Scientist: The target is a DUF4160 domain-containing protein from Actinomycetota, with this sequence: MSPRWATVGGAGLYFYASEPHQRPHVDVVGPDWNAKIALDTFEVLVSSGKVPPKVIRRTVELLREHQDEAIAAFHATGEHRFPGTLESGENDRD

The starting design is a 64-residue minibinder: DLEEEENAVMLKILSIAYSLEAKGESREAFLEKAEEIKEIYKGTPFEETVDEAIEEALESAFGQ

The two are predicted to dock like this:
């Protein structure tokens, strides 16, 4: 089970060990929906369920701010290492 | 099903706009991408969804 890297609007952000050549991406997981977002373009690559657009927007903002950390976490997971946790989660705001 | 596929197309287009907005890119940069997307979906059942998503993305990410 992969550790939660960050939280956005109640959704968890995760990196899963997968094929090493796969485009760097993060999994955004809600109760009955999920999406994969590319870490280079921040585009939604695939999705399932009814994904809230506001959560995607906030995730893109977070990823832009922490892009290097997210890419490093993806690669760490692909090498079967702990990806860390993003200390400044988006849910911790005013 | 078709509703789920339409939602995925909408999210993709919105995410492209949000990405460009976050990077400080222009409305014109998004419109260029939008034209490419329209061509990809030309002749498919998703043409209207694409047009609606582009309009929503323009308002949401770049203002009116």
């Amino acid at each position: 089970m992969s550790p939660r890297w960050a939280t956005v609007g109640g959704a968890g952000l995760y990196f899963y060990a997968s094929e090493p050549h796969q485009r760097p991406h993060v999994d955004v997981v809600g109760p009955d929906w999920n999406a994969k977002i590319a870490l280079d373009t921040f585009e939604v690559l695939v999705s399932s369920g009814k994904v809230p657009p506001k959560v995607i927007r906030r995730t893109v903002e977070l990823l832009r701010e922490h892009q290097d950390e997210a890419i490093a976490a993806f690669h760490a997971t692909g090498e079967h290492r702990f990806p860390g946790t993003l200390e400044s989660g988006e849910n911790d705001r005013d | 099903d078709l509703e789920e596929e339409e939602n995925a197309v909408m999210l993709k287009i919105l995410s492209i706009a949000y990405s460009l907005e976050a990077k400080g890119e222009s409305r014109e940069a998004f419109l260029e991408k939008a034209e490419e997307i329209k061509e990809i979906y030309k002749g498919t059942p998703f043409e209207e969804t694409v047009d609606e998503a582009i309009e929503e993305a323009l308002e949401s990410a770049f203002g009116q």

Where do they meet?

Colleague: The site includes target residues D40 to V51, mostly loop and strand, and a helical stretch bearing P53, I56, R57, V60, E61 and R64. The binder lays its first helix across both, with L11 against target V51, Y18 against target I56, R57 and V60, and K23 against target F42. Binder S60 reaches target R57 from a loop. All the structures and effects we discuss are computed predictions for the interface, not measurements.

Scientist: What happens with E21K, in the binder's first helix?

Colleague: Predicted binding is reduced. E21 forms a salt bridge with target R57, whereas lysine carries the same charge as arginine and finds no lasting partner. Binder S60 also loses its backbone hydrogen bond to R57. New contacts from binder E3 to target K50 and binder N7 to target V51 apparently cannot compensate. The starting design remains the parent, the best so far, on which the next candidate is built.

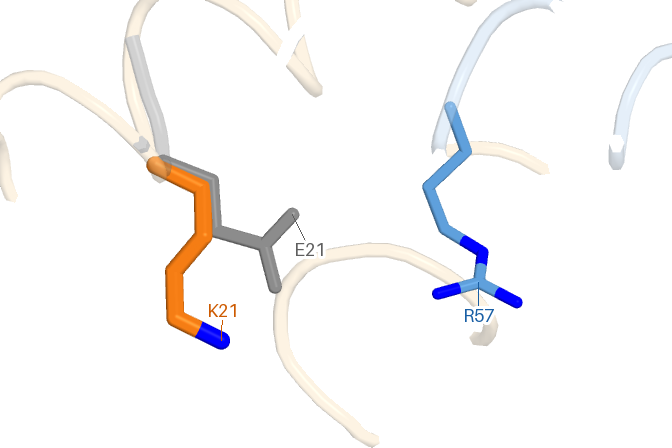
E21K beside target R57, with the old side chain in gray, the new one in orange and the target in blue. Only one of the repeated predictions is pictured each time, with dashes for its possible hydrogen bonds; only those that persist from model to model count as bonds in the text.

Scientist: And L14E, in the same helix?

Colleague: That is expected to hurt badly. L14 rests against target P53, and with glutamate there the binder cannot be placed reliably. An acid may be poorly tolerated beside that nonpolar ring, though there are no trustworthy new contacts to confirm it.

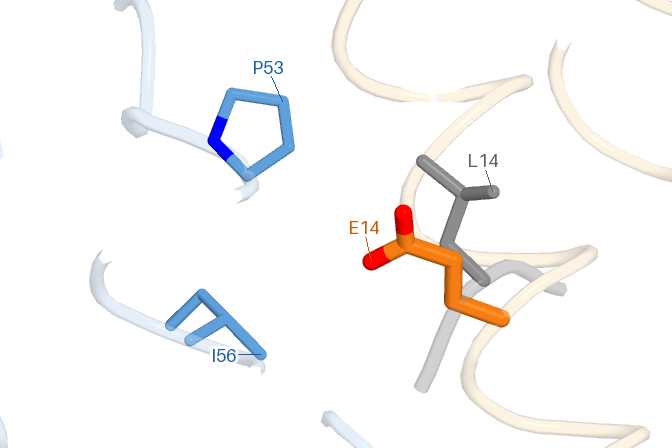
L14E with target P53 and I56.

Scientist: What about L11E together with K12E?

Colleague: The pair is predicted to destabilize the complex greatly, leaving its arrangement uncertain. In the parent, L11 lies against target V51 and K12 grazes target E43 and V44. Burying a charge at 11 and putting an acid near E43 could both be costly, but their effects can't be separated.

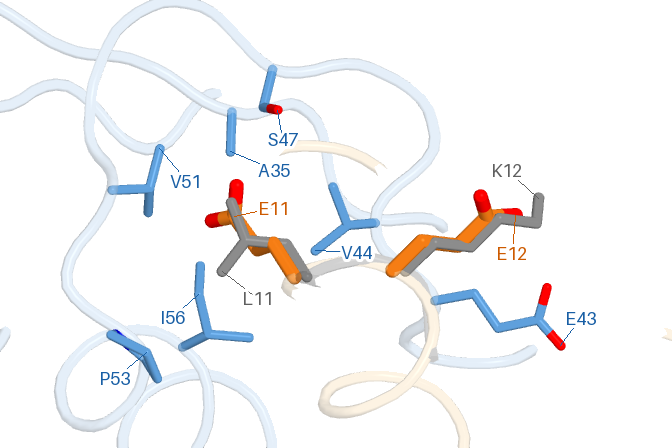
L11E and K12E laid onto the parent's pose, near target E43, V44, V51 and I56.

Scientist: Suppose we make E4D and A22S, at opposite ends of that helix.

Colleague: Predicted binding is essentially unchanged, so the parent stays. E4 hydrogen-bonds to target S48 and the backbone of G49, while the shorter aspartate only brushes G49. Serine at 22 keeps alanine's packing and backbone hydrogen bond with target R64. The E4 bonds therefore seem to matter little, unless the serine offsets their loss.

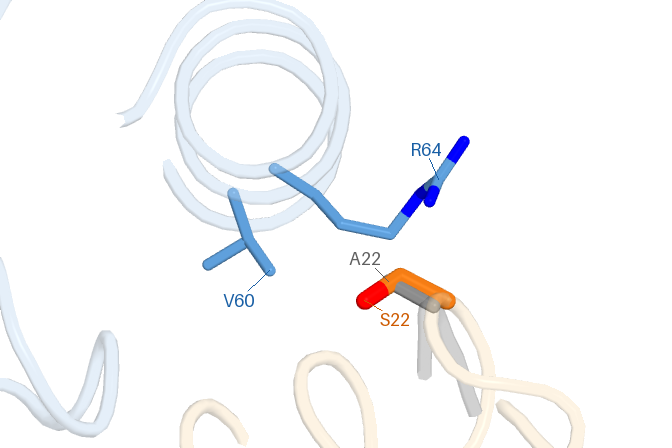
A22S beside target V60 and R64.

Scientist: How does a candidate with E21I and K23I fare?

Colleague: Those changes are expected to hurt. I21 cannot form the salt bridge to target R57 and merely skims R64, and I23 gives up lysine's contact with target F42. The binder shifts, gaining contacts around target G49 and K50 while its I16 leaves target E43 and its Y18 leaves I56 and R57. The original charged pair may help hold this end of the helix in place.

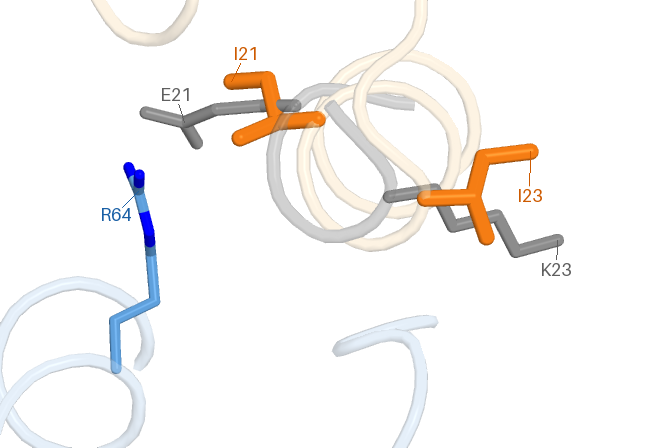
E21I and K23I near target R64, with the old binder laid onto the new pose.

Scientist: And S19R with E21P?

Colleague: Predicted binding is sharply reduced, and no dependable bound structure emerges. The parent's S19 sits against target F42 and hydrogen-bonds to the backbone of T41, where arginine may be too bulky. Proline removes the acid that pairs with target R57 and also tends to disrupt helices. Either change could be responsible.

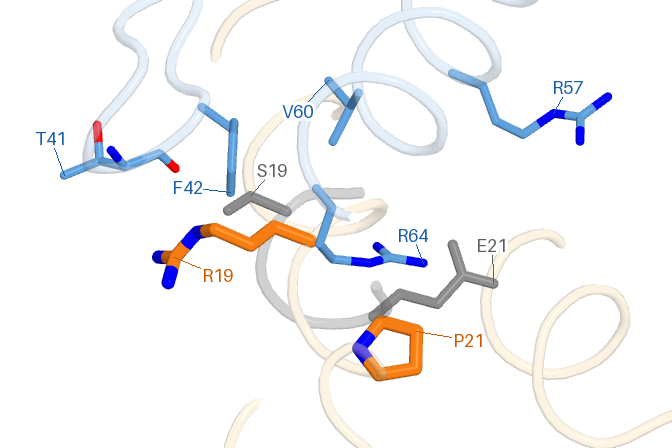
S19R and E21P with target T41, F42, R57, V60 and R64.

Scientist: What does N7D do, early in the first helix?

Colleague: It is expected to help a great deal. Asparagine makes only glancing contact with target K50, but aspartate forms a salt bridge with it. The two side chains are nearly the same size, so the gain probably comes from placing a negative charge beside the lysine. Binder Y18 also picks up contact with target P53. This candidate becomes the parent.

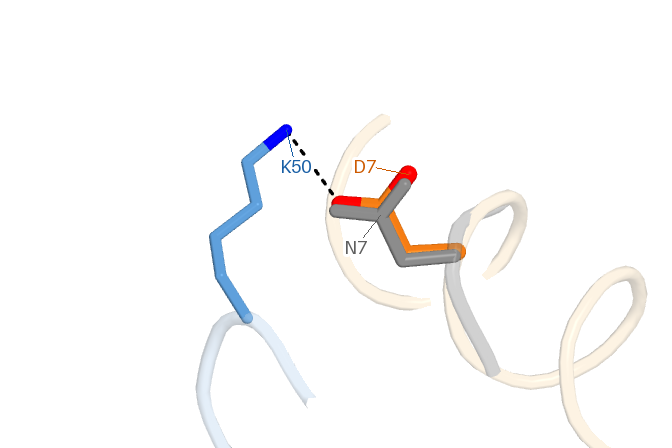
N7D beside target K50.

Scientist: On that parent, what about A22E plus S60L in the loop?

Colleague: Together they are predicted to destabilize the complex severely. In the parent, A22 nestles against target R64 and S60 makes a backbone hydrogen bond with target R57. The candidate has no reliable placement, so contacts can't tell us why. Glutamate might be repelled by nearby target E61, or leucine might disturb the loop.

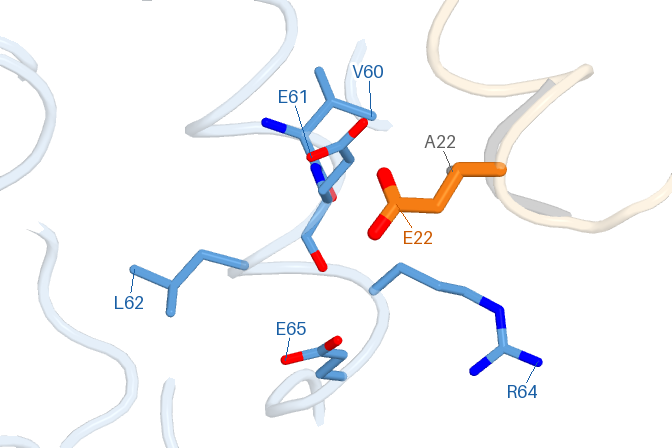
A22E laid onto the parent's pose, near target V60, E61, R64 and E65.

Scientist: And S19G with S60E?

Colleague: Predicted binding is improved, and both join D7 in the new parent. Glycine loses serine's hydrogen bond to target T41 and only lightly meets T41, F42 and V60. Binder K23 gains a hydrogen bond to the backbone of target D40, although Y18 slips off target P53. E60 retains the backbone hydrogen bond with target R57. Glycine may let the helix settle against the target loop, and glutamate may suit the arginine's charge, but neither can take the credit alone.

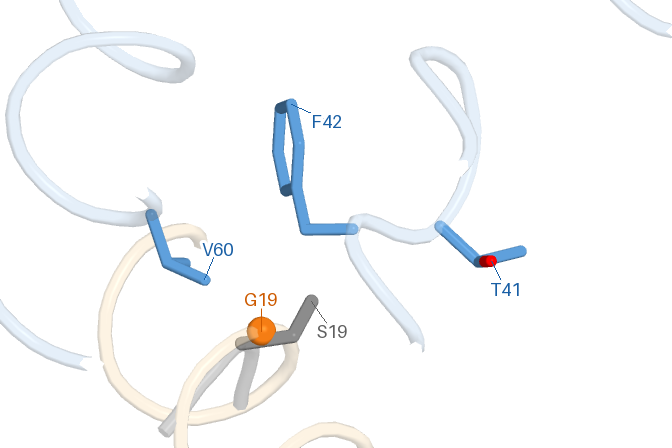
S19G with target T41, F42 and V60.

Scientist: What comes of K23R with E59K, which is in the third helix?

Colleague: They are expected to make little difference, and neither is kept. Arginine lies against target T41 and F42 but lacks lysine's hydrogen bond to D40, and binder Y18 loses touch with target I56. That may be a roughly even trade. Position 59 has no persistent contact with the target whichever charge it carries.

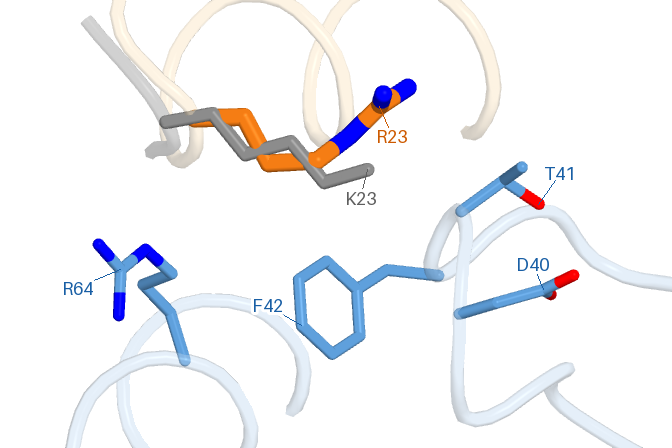
K23R among target D40, T41, F42 and R64.

Scientist: How about L11Y and E21V?

Colleague: That combination is predicted to destabilize the complex. Tyrosine keeps leucine's contacts with target V44 and V51, reaches S47 and I56, and hydrogen-bonds to the V51 backbone. Binder E4 also gains a bond to target S48. However, valine forfeits the salt bridge to target R57, and the hydrogen bonds from binder K12 to target V44 and binder E60 to R57 disappear. As in the other candidates that replace E21, losing its charge is a plausible cause, and richer contacts at 11 don't rescue the pair.

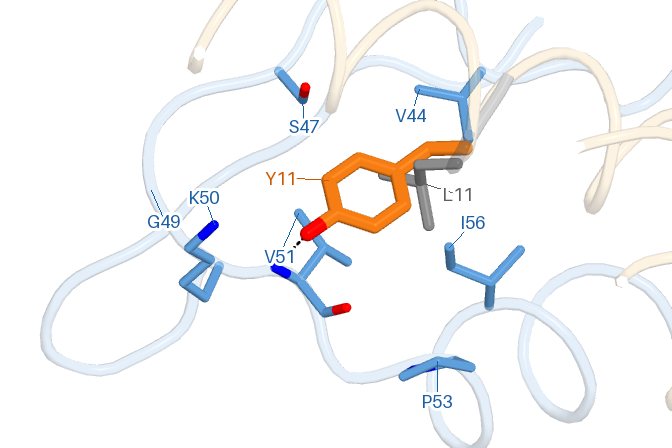
L11Y with target V44, S47, V51 and I56.

Scientist: What if Y18W comes with A22E?

Colleague: Predicted binding is reduced. Tryptophan covers target P53, I56 and R57, where tyrosine covers I56, R57 and V60, and binder L14 loses its contact with P53. E22 still meets target R64, with a backbone hydrogen bond, but it also presses against target E61. Repulsion between those acids looks like the trouble.

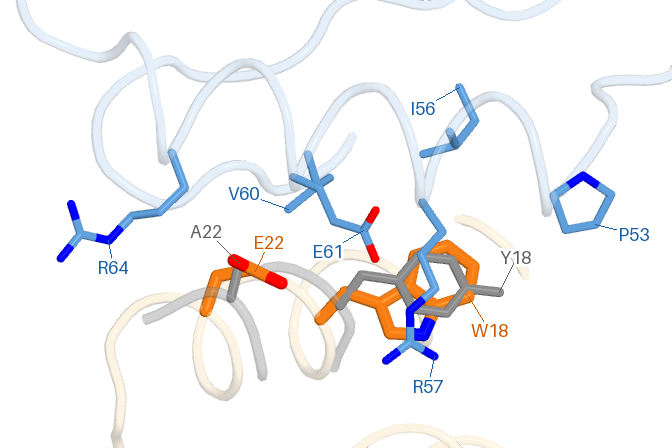
Y18W and A22E with target P53, I56, R57, V60, E61 and R64.

Scientist: And Y18W alone?

Colleague: It is expected to be about neutral, so the parent stands. The larger ring again trades target V60 for P53, while binder L14 loses P53, which looks like a redistribution of packing with no net gain. This points to A22E as the harmful change in the previous candidate.

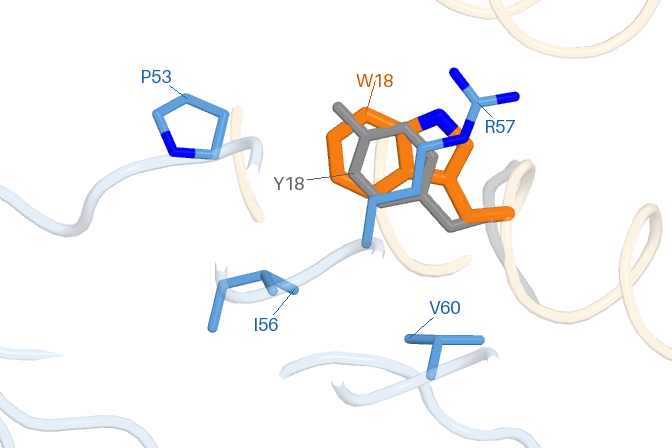
Y18W beside target P53, I56, R57 and V60.

Scientist: What about K12Y with L14K?

Colleague: Predicted binding stays about level, and neither is carried forward. K12 has a salt bridge to target E43 and a hydrogen bond to the V44 backbone, which tyrosine replaces with packing against E43. K14 hardly reaches target P53. Leucine thus seems dispensable at 14, and the trouble with L14E probably lies with glutamate itself, although the parents differ.

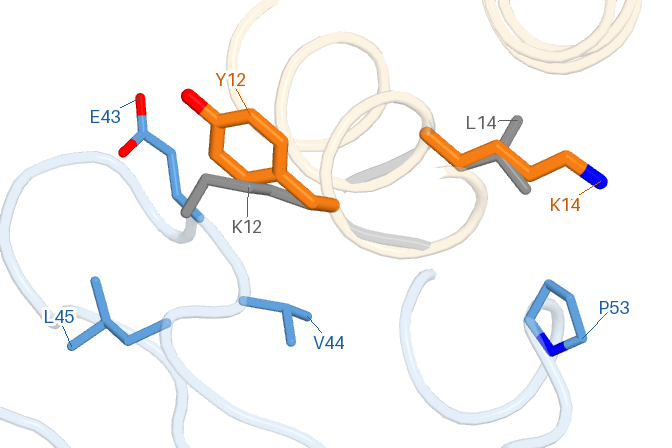
K12Y and L14K with target E43, V44, L45 and P53.

Scientist: Suppose Y18W is paired with E59K.

Colleague: The complex is predicted to be about as stable as before, so the parent is retained. W18 lies over target P53, I56 and R57, binder L14 again loses P53, and K59 finds no regular partner on the target. Binder E60 gains a salt bridge to target R57, without a clear overall benefit.

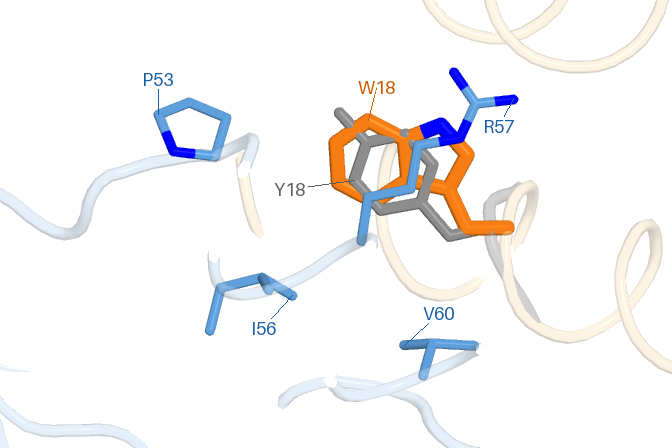
Y18W against target P53, I56, R57 and V60.

Scientist: And K23R by itself?

Colleague: It is expected neither to help nor to hurt, and lysine stays. Arginine drops the hydrogen bond to target D40 but still leans on F42. Both side chains have a hydrocarbon stem that can lie against an aromatic ring, which may be what this position mainly supplies.

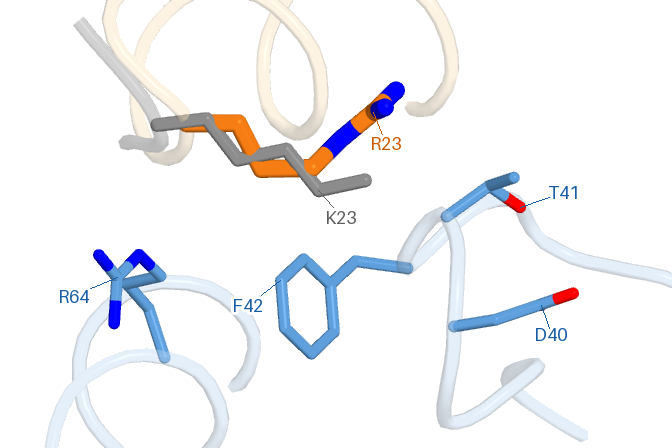
K23R with target D40, T41, F42 and R64.

Scientist: What does Y18A do?

Colleague: It is predicted to destabilize the complex. Tyrosine spans target I56, R57 and V60, while alanine reaches only V60. Since tryptophan is tolerated, the position seems to need a large side chain to cover this face of the target helix.

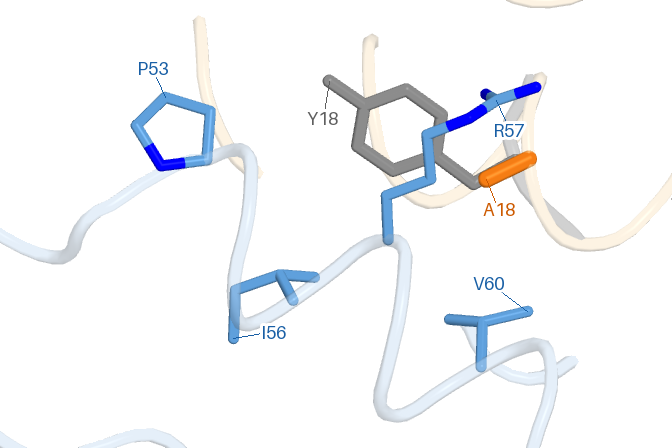
Y18A beside target P53, I56, R57 and V60.

Scientist: And Y18W with A61P, in the binder's loop?

Colleague: Predicted binding is improved, making this the new parent. W18 again contacts target P53, I56 and R57 as binder L14 loses P53. Proline, like alanine, only grazes R57, and binder E60 exchanges its backbone hydrogen bond with that arginine for a salt bridge. Because Y18W alone is neutral, A61P appears to make the difference, at least alongside tryptophan. The contacts don't explain it, since the same salt bridge appears in the neutral candidate with Y18W and E59K. Proline may stiffen the loop in a useful shape.

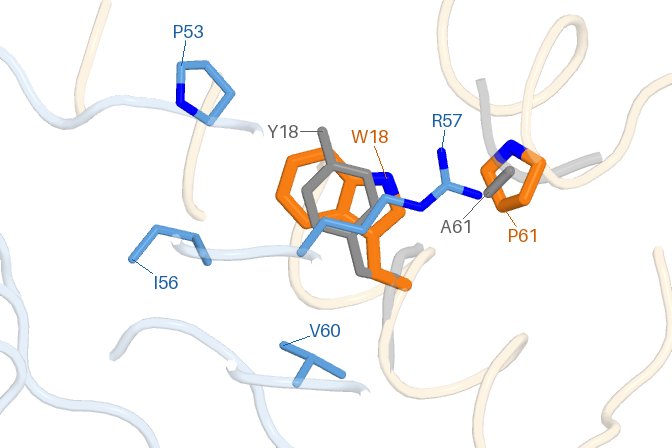
Y18W and A61P with target P53, I56, R57 and V60.

Scientist: Which design is best overall?

Colleague: That one, carrying N7D, Y18W, S19G, S60E and A61P. Its predicted binding is greatly improved over the start, and its interface is modelled with confidence. Its sequence is: DLEEEEDAVMLKILSIAWGLEAKGESREAFLEKAEEIKEIYKGTPFEETVDEAIEEALEEPFGQ

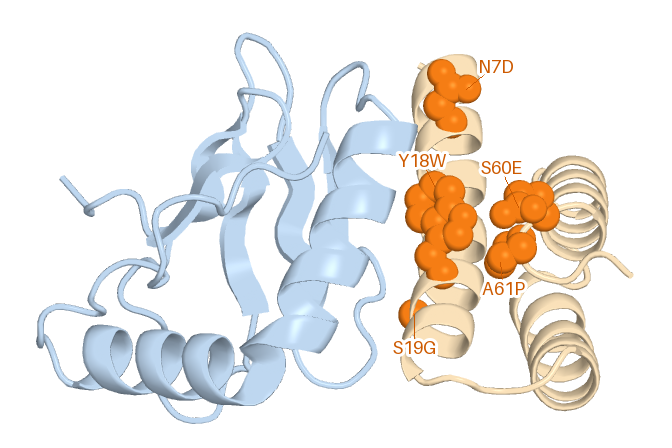
The whole final complex, with the target in pale blue, the binder in pale orange and the side chains that differ from the start as orange spheres.

Scientist: So what does this target want from a binder?

Colleague: The predictions favor a helix with nonpolar packing in the middle and acids placed toward the target's basic residues. In the middle, binder L11 meets target V44, V51 and I56, and a large aromatic at 18, tyrosine or tryptophan, covers the target helix. Binder K12 and S15 hydrogen-bond to the target backbone at V44, and I16 rests on target E43, though no candidate tests 15 or 16.

Among the charges, they favor E21 facing target R57, with E60 reaching the same arginine from the loop. Aspartate at 7 brings the largest predicted gain, apparently through target K50, although that salt bridge is not among the final model's steady contacts. Position 22 seems best kept small beside target R64, and either lysine or arginine serves at 23 against target F42. G19 with E60, and P61 with W18, are favored as pairs.

The predictions argue against replacing E21, shrinking 18 to alanine, or putting glutamate at 14 or at 22, next to target E61. They also disfavor acids at 11 and 12 together, and arginine at 19 combined with proline at 21.